# Side-chain substitutions in a minibinder against a putative pre-16S rRNA nuclease

The binding site on this putative pre-16S rRNA nuclease from Candidatus Falkowbacteria mixes nonpolar side chains and exposed strand backbone with both acidic and basic residues. A binder has to cover the nonpolar surface without burying unpaired charges or polar groups.

Target sequence: MNILGLDWGKAKIGIALGSDETKIASPILILENNGEWLDRLKRIIVSEMIGIVVIGKPVSLKGDESMSHEFEYFVRQVKKLGKKIVFEDERLSTKLAQGLMRDFKKTKRAQDDDVAATVILQSYLDKL

Starting binder, 94 residues: QLRELTRREELVYLLILRRMKQLLREAGASPRARALFRRFEARLFDVFFGGPPGPPPDPDSPYEGYSPDELYRIPSGAQALRRFDRALREEAAQ

Computed backbone of the complex, before any changes:
Amino acid sequence: MNILGLDWGKAKIGIALGSDETKIASPILILENNGEWLDRLKRIIVSEMIGIVVIGKPVSLKGDESMSHEFEYFVRQVKKLGKKIVFEDERLSTKLAQGLMRDFKKTKRAQDDDVAATVILQSYLDKL
Amino acid sequence: QLRELTRREELVYLLILRRMKQLLREAGASPRARALFRRFEARLFDVFFGGPPGPPPDPDSPYEGYSPDELYRIPSGAQALRRFDRALREEAAQ
């Protein structure tokens, strides 16, 4: 079964692909958070036969009602795609990345938001 | 002369190597299992750090913004992992 990982941000959405067979996540693309990302995501879910969508839960939603509302809206849109959704704590995924790669820079500043999604998805796959 | 990995390649290489170590521990890390690990570790290293570029990617690939090397080497690394897992299971069935 193929499994998708999502790293939500205000500007961009990182996407990773993995499977419960290999239990390895890989980065696949970065989408602009601009209102057209849902159609792209739907196409990926169909073409890759995704059974589960893993969403990274942002660390700093507490006390930021605007960001919390935007994240909840994002989750509601993803729910429309009809796949099981699992939430993963970004603090655990950040710790995993830091333990693996000494010179791996902070993922939120990188042009590699799909790399951040990869670490989120890998944290989920490690529990299987 | 070894090539430099992109950040994507580096992450995936490290995740695959980590997974191979997990599989080895689960298999009991016998001398035969450790010999398989060393052989497949060397193959994984060659996939990522050595060899010529792979063929052009499948145009229906979900991967966007990847170099031709990334589109070849990352899936090739995943395949090496699957083969290692199969070899470990076959060894354990003896």
């Amino acid at each position: 079964m193929n499994i998708l990982g999502l790293d939500w941000g205000k500007a961009k959405i990182g996407i990773a692909l993995g499977s419960d067979e290999t239990k390895i996540a890989s980065p696949i693309l970065i989408l602009e958070n601009n209102g057209e990302w849902l159609d792209r995501l739907k196409r990926i879910i169909v073409s890759e036969m995704i059974g589960i969508v893993v969403i990274g839960k942002p660390v700093s939603l507490k006390g930021d009602e605007s960001m919390s509302h935007e994240f909840e809206y994002f989750v509601r849109q993803v729910k429309k795609l009809g796949k099981k959704i699992v939430f993963e704590d970004e603090r655990l995924s950040t710790k995993l990345a830091q333990g693996l790669m000494r010179d791996f820079k902070k993922t939120k500043r990188a042009q590699d938001d799909d790399v951040a999604a990869t670490v989120i998805l890998q944290s989920y796959l490690d529990k299987l | 002369q070894l090539r430099e990995l992109t950040r994507r390649e580096e992450l995936v290489y490290l995740l695959i190597l980590r997974r191979m170590k997990q599989l080895l521990r689960e298999a009991g890390a016998s001398p035969r299992a450790r010999a398989l690990f060393r052989r497949f570790e060397a193959r994984l290293f060659d996939v990522f750090f050595g060899g010529p570029p792979g063929p052009p990617p499948d145009p229906d690939s979900p991967y966007e913004g990847y170099s031709p090397d990334e589109l070849y080497r990352i899936p090739s690394g995943a395949q090496a992992l699957r083969r290692f897992d199969r070899a470990l299971r076959e060894e354990a069935a003896q």

All structures and binding changes described here come from computational prediction, not from experiment.

The binder's first helix runs across target I24, P27, M101 and the helix spanning D114 to D126. A binder loop follows the target strand at I28, and its third helix meets target T22 and I24. Each candidate modifies the running best, initially the starting binder, and is compared with it. Substituted residues always belong to the binder.

## R19->W

Once R19->W is made, the binder is predicted to grip the target far more loosely than the running best does. Binder R19 lies against target K23 and I24, close to the lysine's positive charge. Tryptophan removes that potential repulsion, yet no reliable complex emerges. Its rigid ring may fit poorly where a flexible chain can settle.

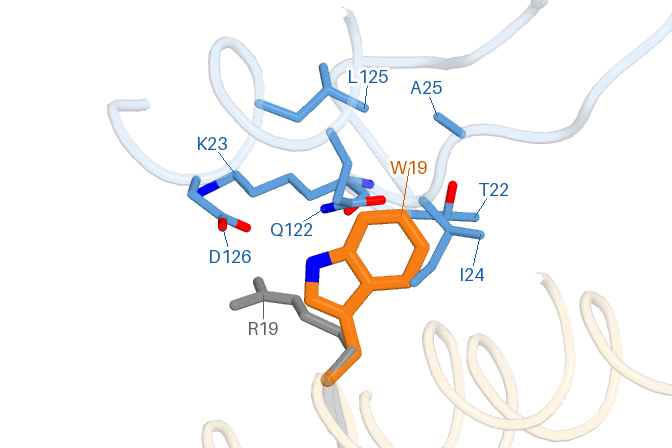
R19->W laid onto the earlier design's pose near target K23 and I24, with the old side chain gray, the new one orange and target residues blue. These views use one predicted model apiece and draw its polar contacts as dashes; the description keeps to bonds found in a majority of the models.

## L14->Y/R19->Q/R82->N

Predicted binding favors the running best over L14->Y/R19->Q/R82->N. Binder L14 only grazes target L100 and M101, whereas tyrosine rests on L100 and F104. However, Q19 keeps target I24 but loses K23, and N82 all but leaves target T22. The backbone hydrogen bond between binder E64 and target I28 also disappears. These losses may outweigh the aromatic contact.

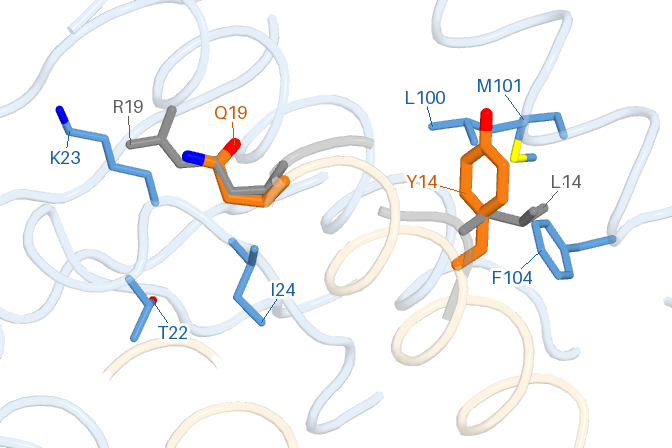
L14->Y and R19->Q with target K23, I24, L100 and F104.

## V12->S/R18->I/E64->F

V12->S/R18->I/E64->F greatly weakens predicted binding. In the running best, V12 touches target S26, while R18 and E64 form salt bridges with target D126 and R40, respectively. Neither isoleucine nor phenylalanine can form such a bridge, and serine offers less nonpolar surface than valine. The candidate has no dependable pose, and the individual effects cannot be separated.

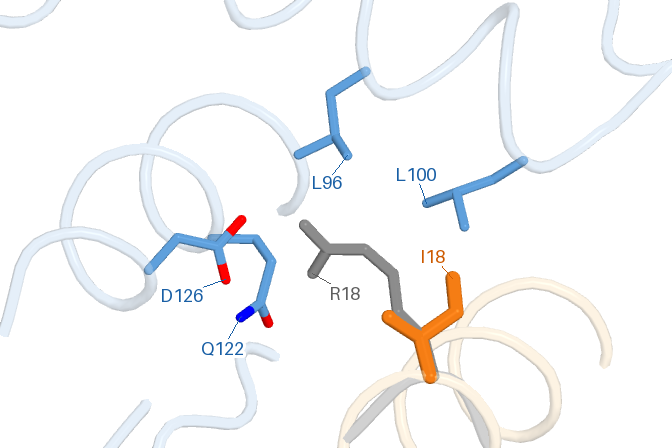
R18->I laid onto the earlier design's pose near target L100, Q122 and D126.

## E64->Q

E64->Q is expected to leave the binder about as able to bind the target. Binder E64 pairs with target R40, touches L29 and makes a backbone hydrogen bond with I28. Neutral glutamine keeps no lasting contact, so these interactions appear dispensable, perhaps because water competes well for the polar groups.

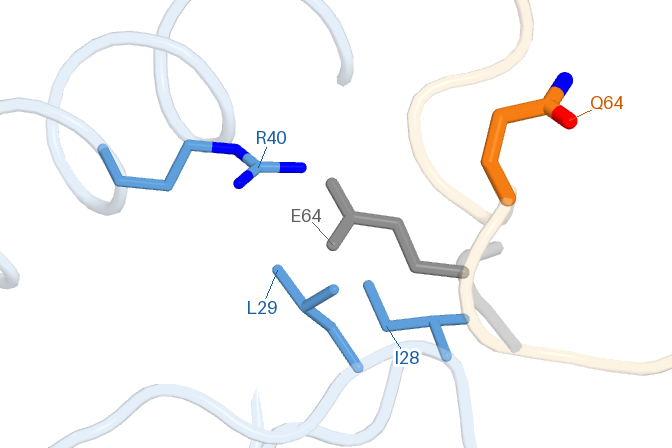
E64->Q beside target I28, L29 and R40.

## E10->S/L14->A/R18->M

For the modelled complex, E10->S/L14->A/R18->M is a strongly affinity-reducing change. Serine removes an unfavorable charge near target D103, but shortens a side chain that touches target M101. Alanine trims the marginal contact at binder position 14, and methionine cannot pair with target D126. No convincing pose remains, possibly through the combined loss of packing and charge pairing.

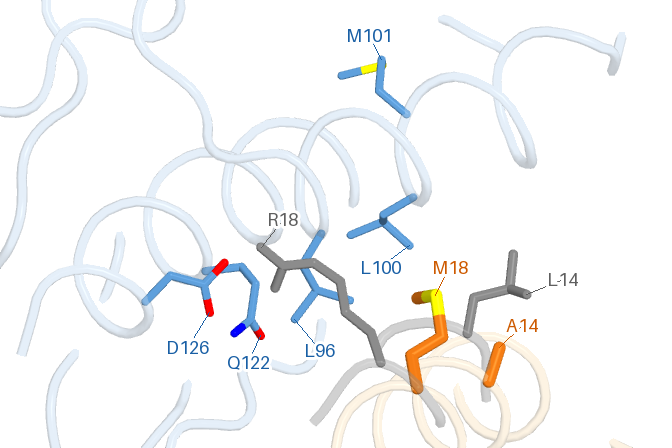
R18->M and L14->A with target L100, M101 and D126.

## R8->G/L14->I/L15->F

With R8->G/L14->I/L15->F present, the binder's hold is predicted to loosen sharply. Binder R8 lies on target P27 and forms a salt bridge with D114, while binder L15 sits against target L100 and Q122. Glycine deletes the arginine side chain and can destabilize a helix, and phenylalanine may crowd position 15 beside the reshaped position 14. Without a reliable pose, these explanations remain tentative.

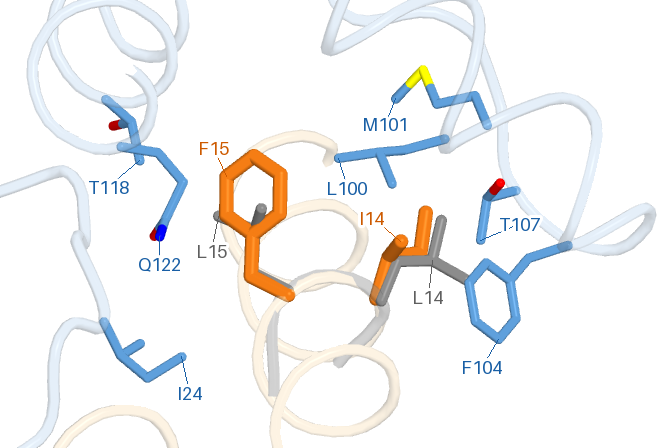
L15->F and L14->I near target I24, L100, M101 and Q122.

## R19->Q

Once R19->Q is made alone, the binder is expected to grip far more loosely than the running best. Its placement becomes uncertain, as with tryptophan, suggesting that arginine's long reach across target K23 and I24 matters more than the like charge. The same glutamine does less harm alongside L14->Y/R82->N, so its cost apparently depends on context.

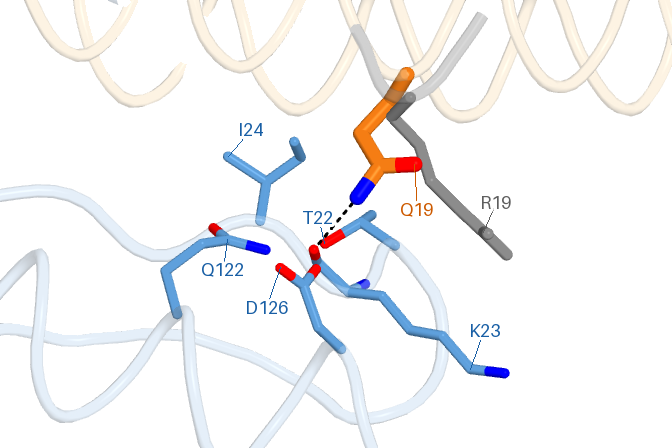
R19->Q near target T22, K23 and I24.

## R7->N

In predicted binding, R7->N and the running best roughly tie. Binder R7 forms a salt bridge with target D103, whereas the shorter, neutral asparagine merely brushes target A110 and D112. That bridge seems to contribute little.

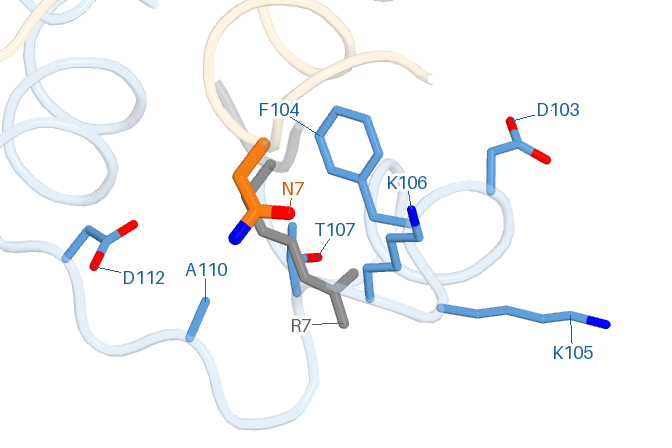
R7->N with target D103, A110 and D112.

## Y66->D

Y66->D has no appreciable effect on predicted binding. Binder Y66 covers target P27 and I28 and hydrogen-bonds to the P27 backbone, while aspartate holds no persistent contact. The contacts alone do not explain why this loss costs so little.

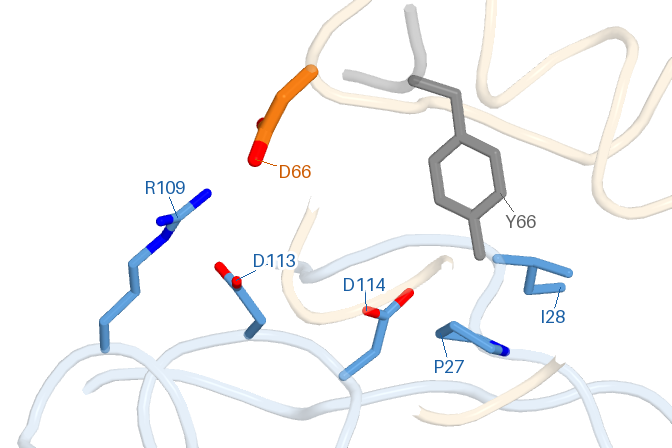
Y66->D near target P27, I28 and D114.

## R8->N/L15->N/I16->Y

R8->N/L15->N/I16->Y is predicted to leave the binder much less able to bind. N8 hydrogen-bonds to the backbone of target P27 but gives up the D114 salt bridge. N15 hydrogen-bonds to target Q122 but loses L100, and Y16 touches target I24 as isoleucine does.

The pose shifts: binder R7 takes over target D114, binder L11 reaches target P27, and the loop trades its backbone bond with target I28 for one from binder P62 to target R40. The new polar contacts may compensate poorly for lost nonpolar packing.

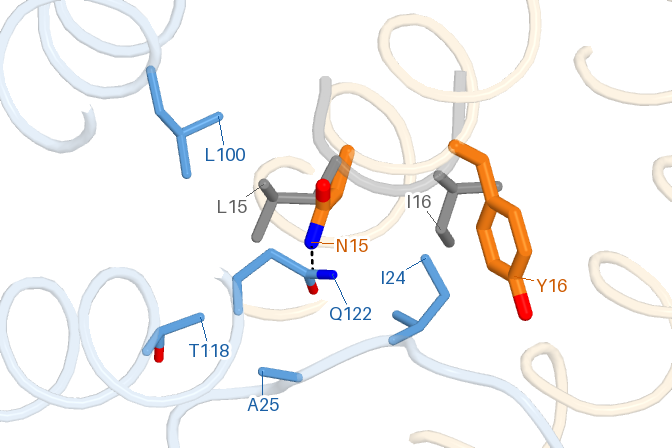
L15->N and I16->Y with target I24, L100 and Q122.

## R18->D

In the computed complex, R18->D is a strongly affinity-reducing change, leaving no trustworthy pose. It replaces the salt-bridge partner of target D126 with a short side chain of the same charge as D126. Every candidate lacking R18 fares far worse, which suggests that this pairing matters, although aspartate may also add repulsion.

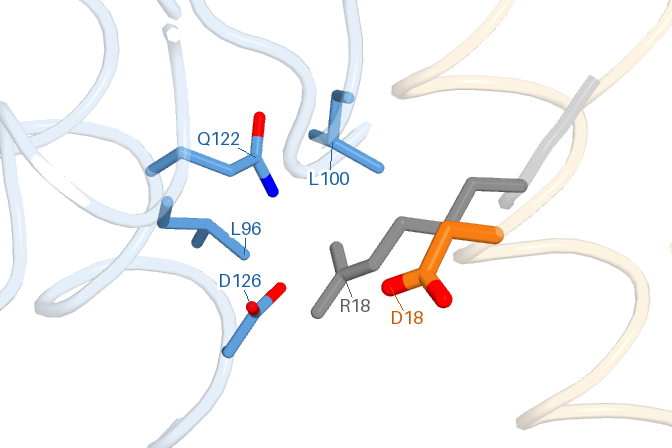
R18->D near target Q122 and D126.

## R8->Y/L11->Y/L14->F

With R8->Y/L11->Y/L14->F in place, the predicted hold loosens greatly. Binder L11 nestles among target M101, V115, T118 and V119, where tyrosine's bulk and hydroxyl may be hard to accommodate. Y8 cannot form the salt bridge with target D114, and F14 adds further bulk. No credible pose survives, and no single substitution can be blamed.

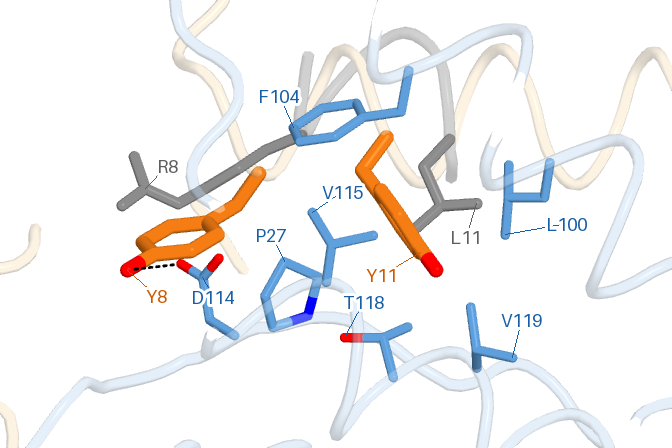
L11->Y and R8->Y with target P27, D114, V115, T118 and V119.

## E64->D

Once E64->D is made, the binder is expected to grip about as tightly as the running best. The shorter acid retains the salt bridge with target R40 but loses the I28 and L29 contacts, while binder R7 gains contact with target D112. As with glutamine, the position appears tolerant.

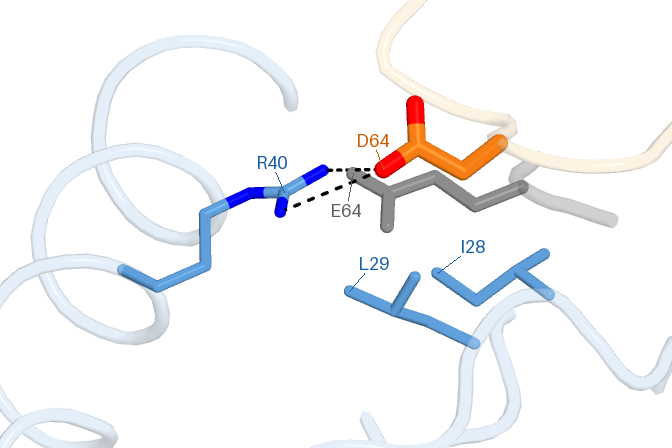
E64->D beside target I28, L29 and R40.

## L15->I/G65->S/D85->M

Predicted binding gives L15->I/G65->S/D85->M a large advantage over the running best. Isoleucine keeps target Q122 and exchanges L100 for I24. Binder G65 and D85 make no stable contacts, whereas S65 lightly touches target I28, L29, I30 and D114, and M85 rests against target T22. Binder E64 loses its backbone bond with target I28.

Better nonpolar coverage of target T22 and I24 is a plausible cause, but no substitution is tested alone. All three are carried forward in the new running best.

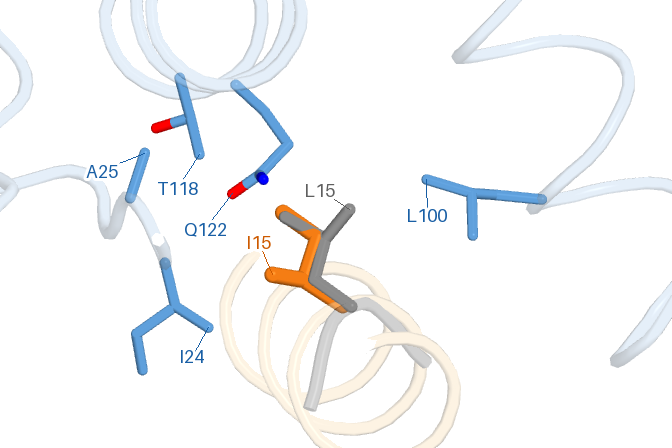
L15->I with target I24, L100 and Q122.

## Q22->R

Q22->R leaves predicted binding essentially unchanged. Binder Q22 scarcely reaches target D126, and arginine adds a hydrogen bond to that residue's backbone. The bond may only offset the cost of ordering a flexible side chain, and the substitution is not retained.

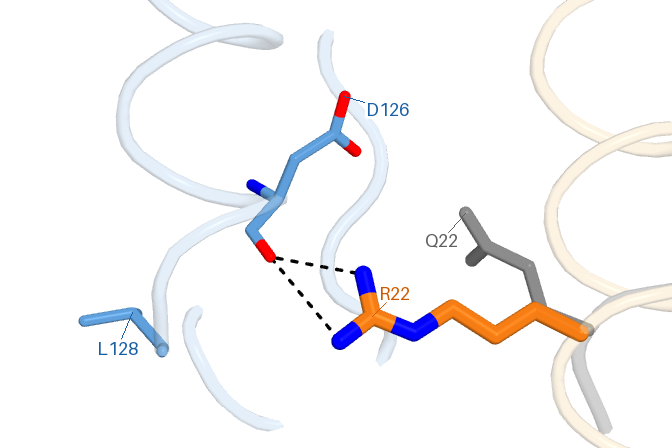
Q22->R near target D126 and L128.

## Y66->L

Y66->L is expected to leave the binder better able to bind the target. Leucine keeps contact with target I28 but relinquishes P27 and its backbone hydrogen bond. Meanwhile, binder S65 settles against target L29, and the backbone of binder P62 hydrogen-bonds to target R40. Leucine may let the loop seat more closely while still covering I28, which aspartate fails to do in the earlier background. This candidate becomes the running best.

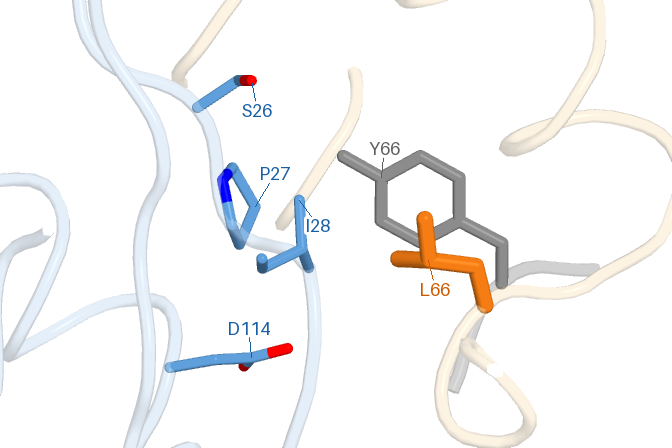
Y66->L beside target P27 and I28.

## The resulting design

The best design overall carries L15->I/G65->S/D85->M and Y66->L. It is predicted to bind far better than the starting binder, with a confidently modelled interface.

Final sequence: QLRELTRREELVYLIILRRMKQLLREAGASPRARALFRRFEARLFDVFFGGPPGPPPDPDSPYESLSPDELYRIPSGAQALRRFMRALREEAAQ

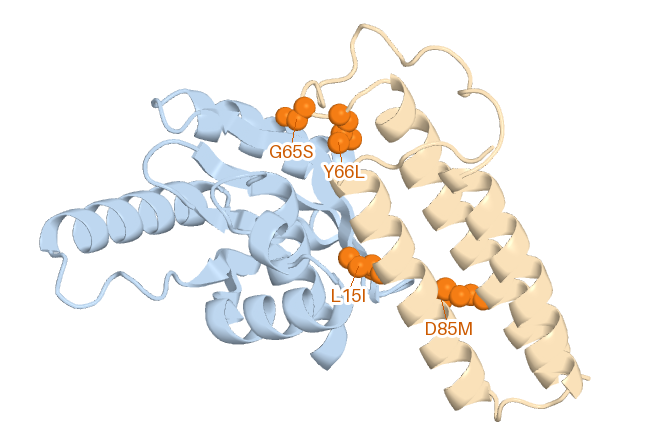
The whole final complex, with the target pale blue, the binder pale orange and side chains that differ from the start as orange spheres.

## What the target wants from a binder

The predictions favor a first helix with aliphatic side chains flanked by arginines. Binder L11 covers target M101, V115, T118 and V119, while I15 and I16 meet target I24. Binder R18 pairs with target D126, R19 lies along target K23 and I24, and R8 pairs with target D114. Single substitutions support R18 and R19 directly, whereas the evidence for positions 8, 11, 15 and 16 comes only from combinations.

Beyond that helix, the predictions favor leucine at binder position 66 against target I28 and, as a set with I15, S65 along the target strand and M85 on target T22. Binder positions 7, 22 and 64 tolerate the polar replacements tested alone. The predictions argue against replacing R18 or R19 and, less conclusively, against removing R8, placing aromatics at 11 or 15, or trading nonpolar packing at 15 for a hydrogen bond.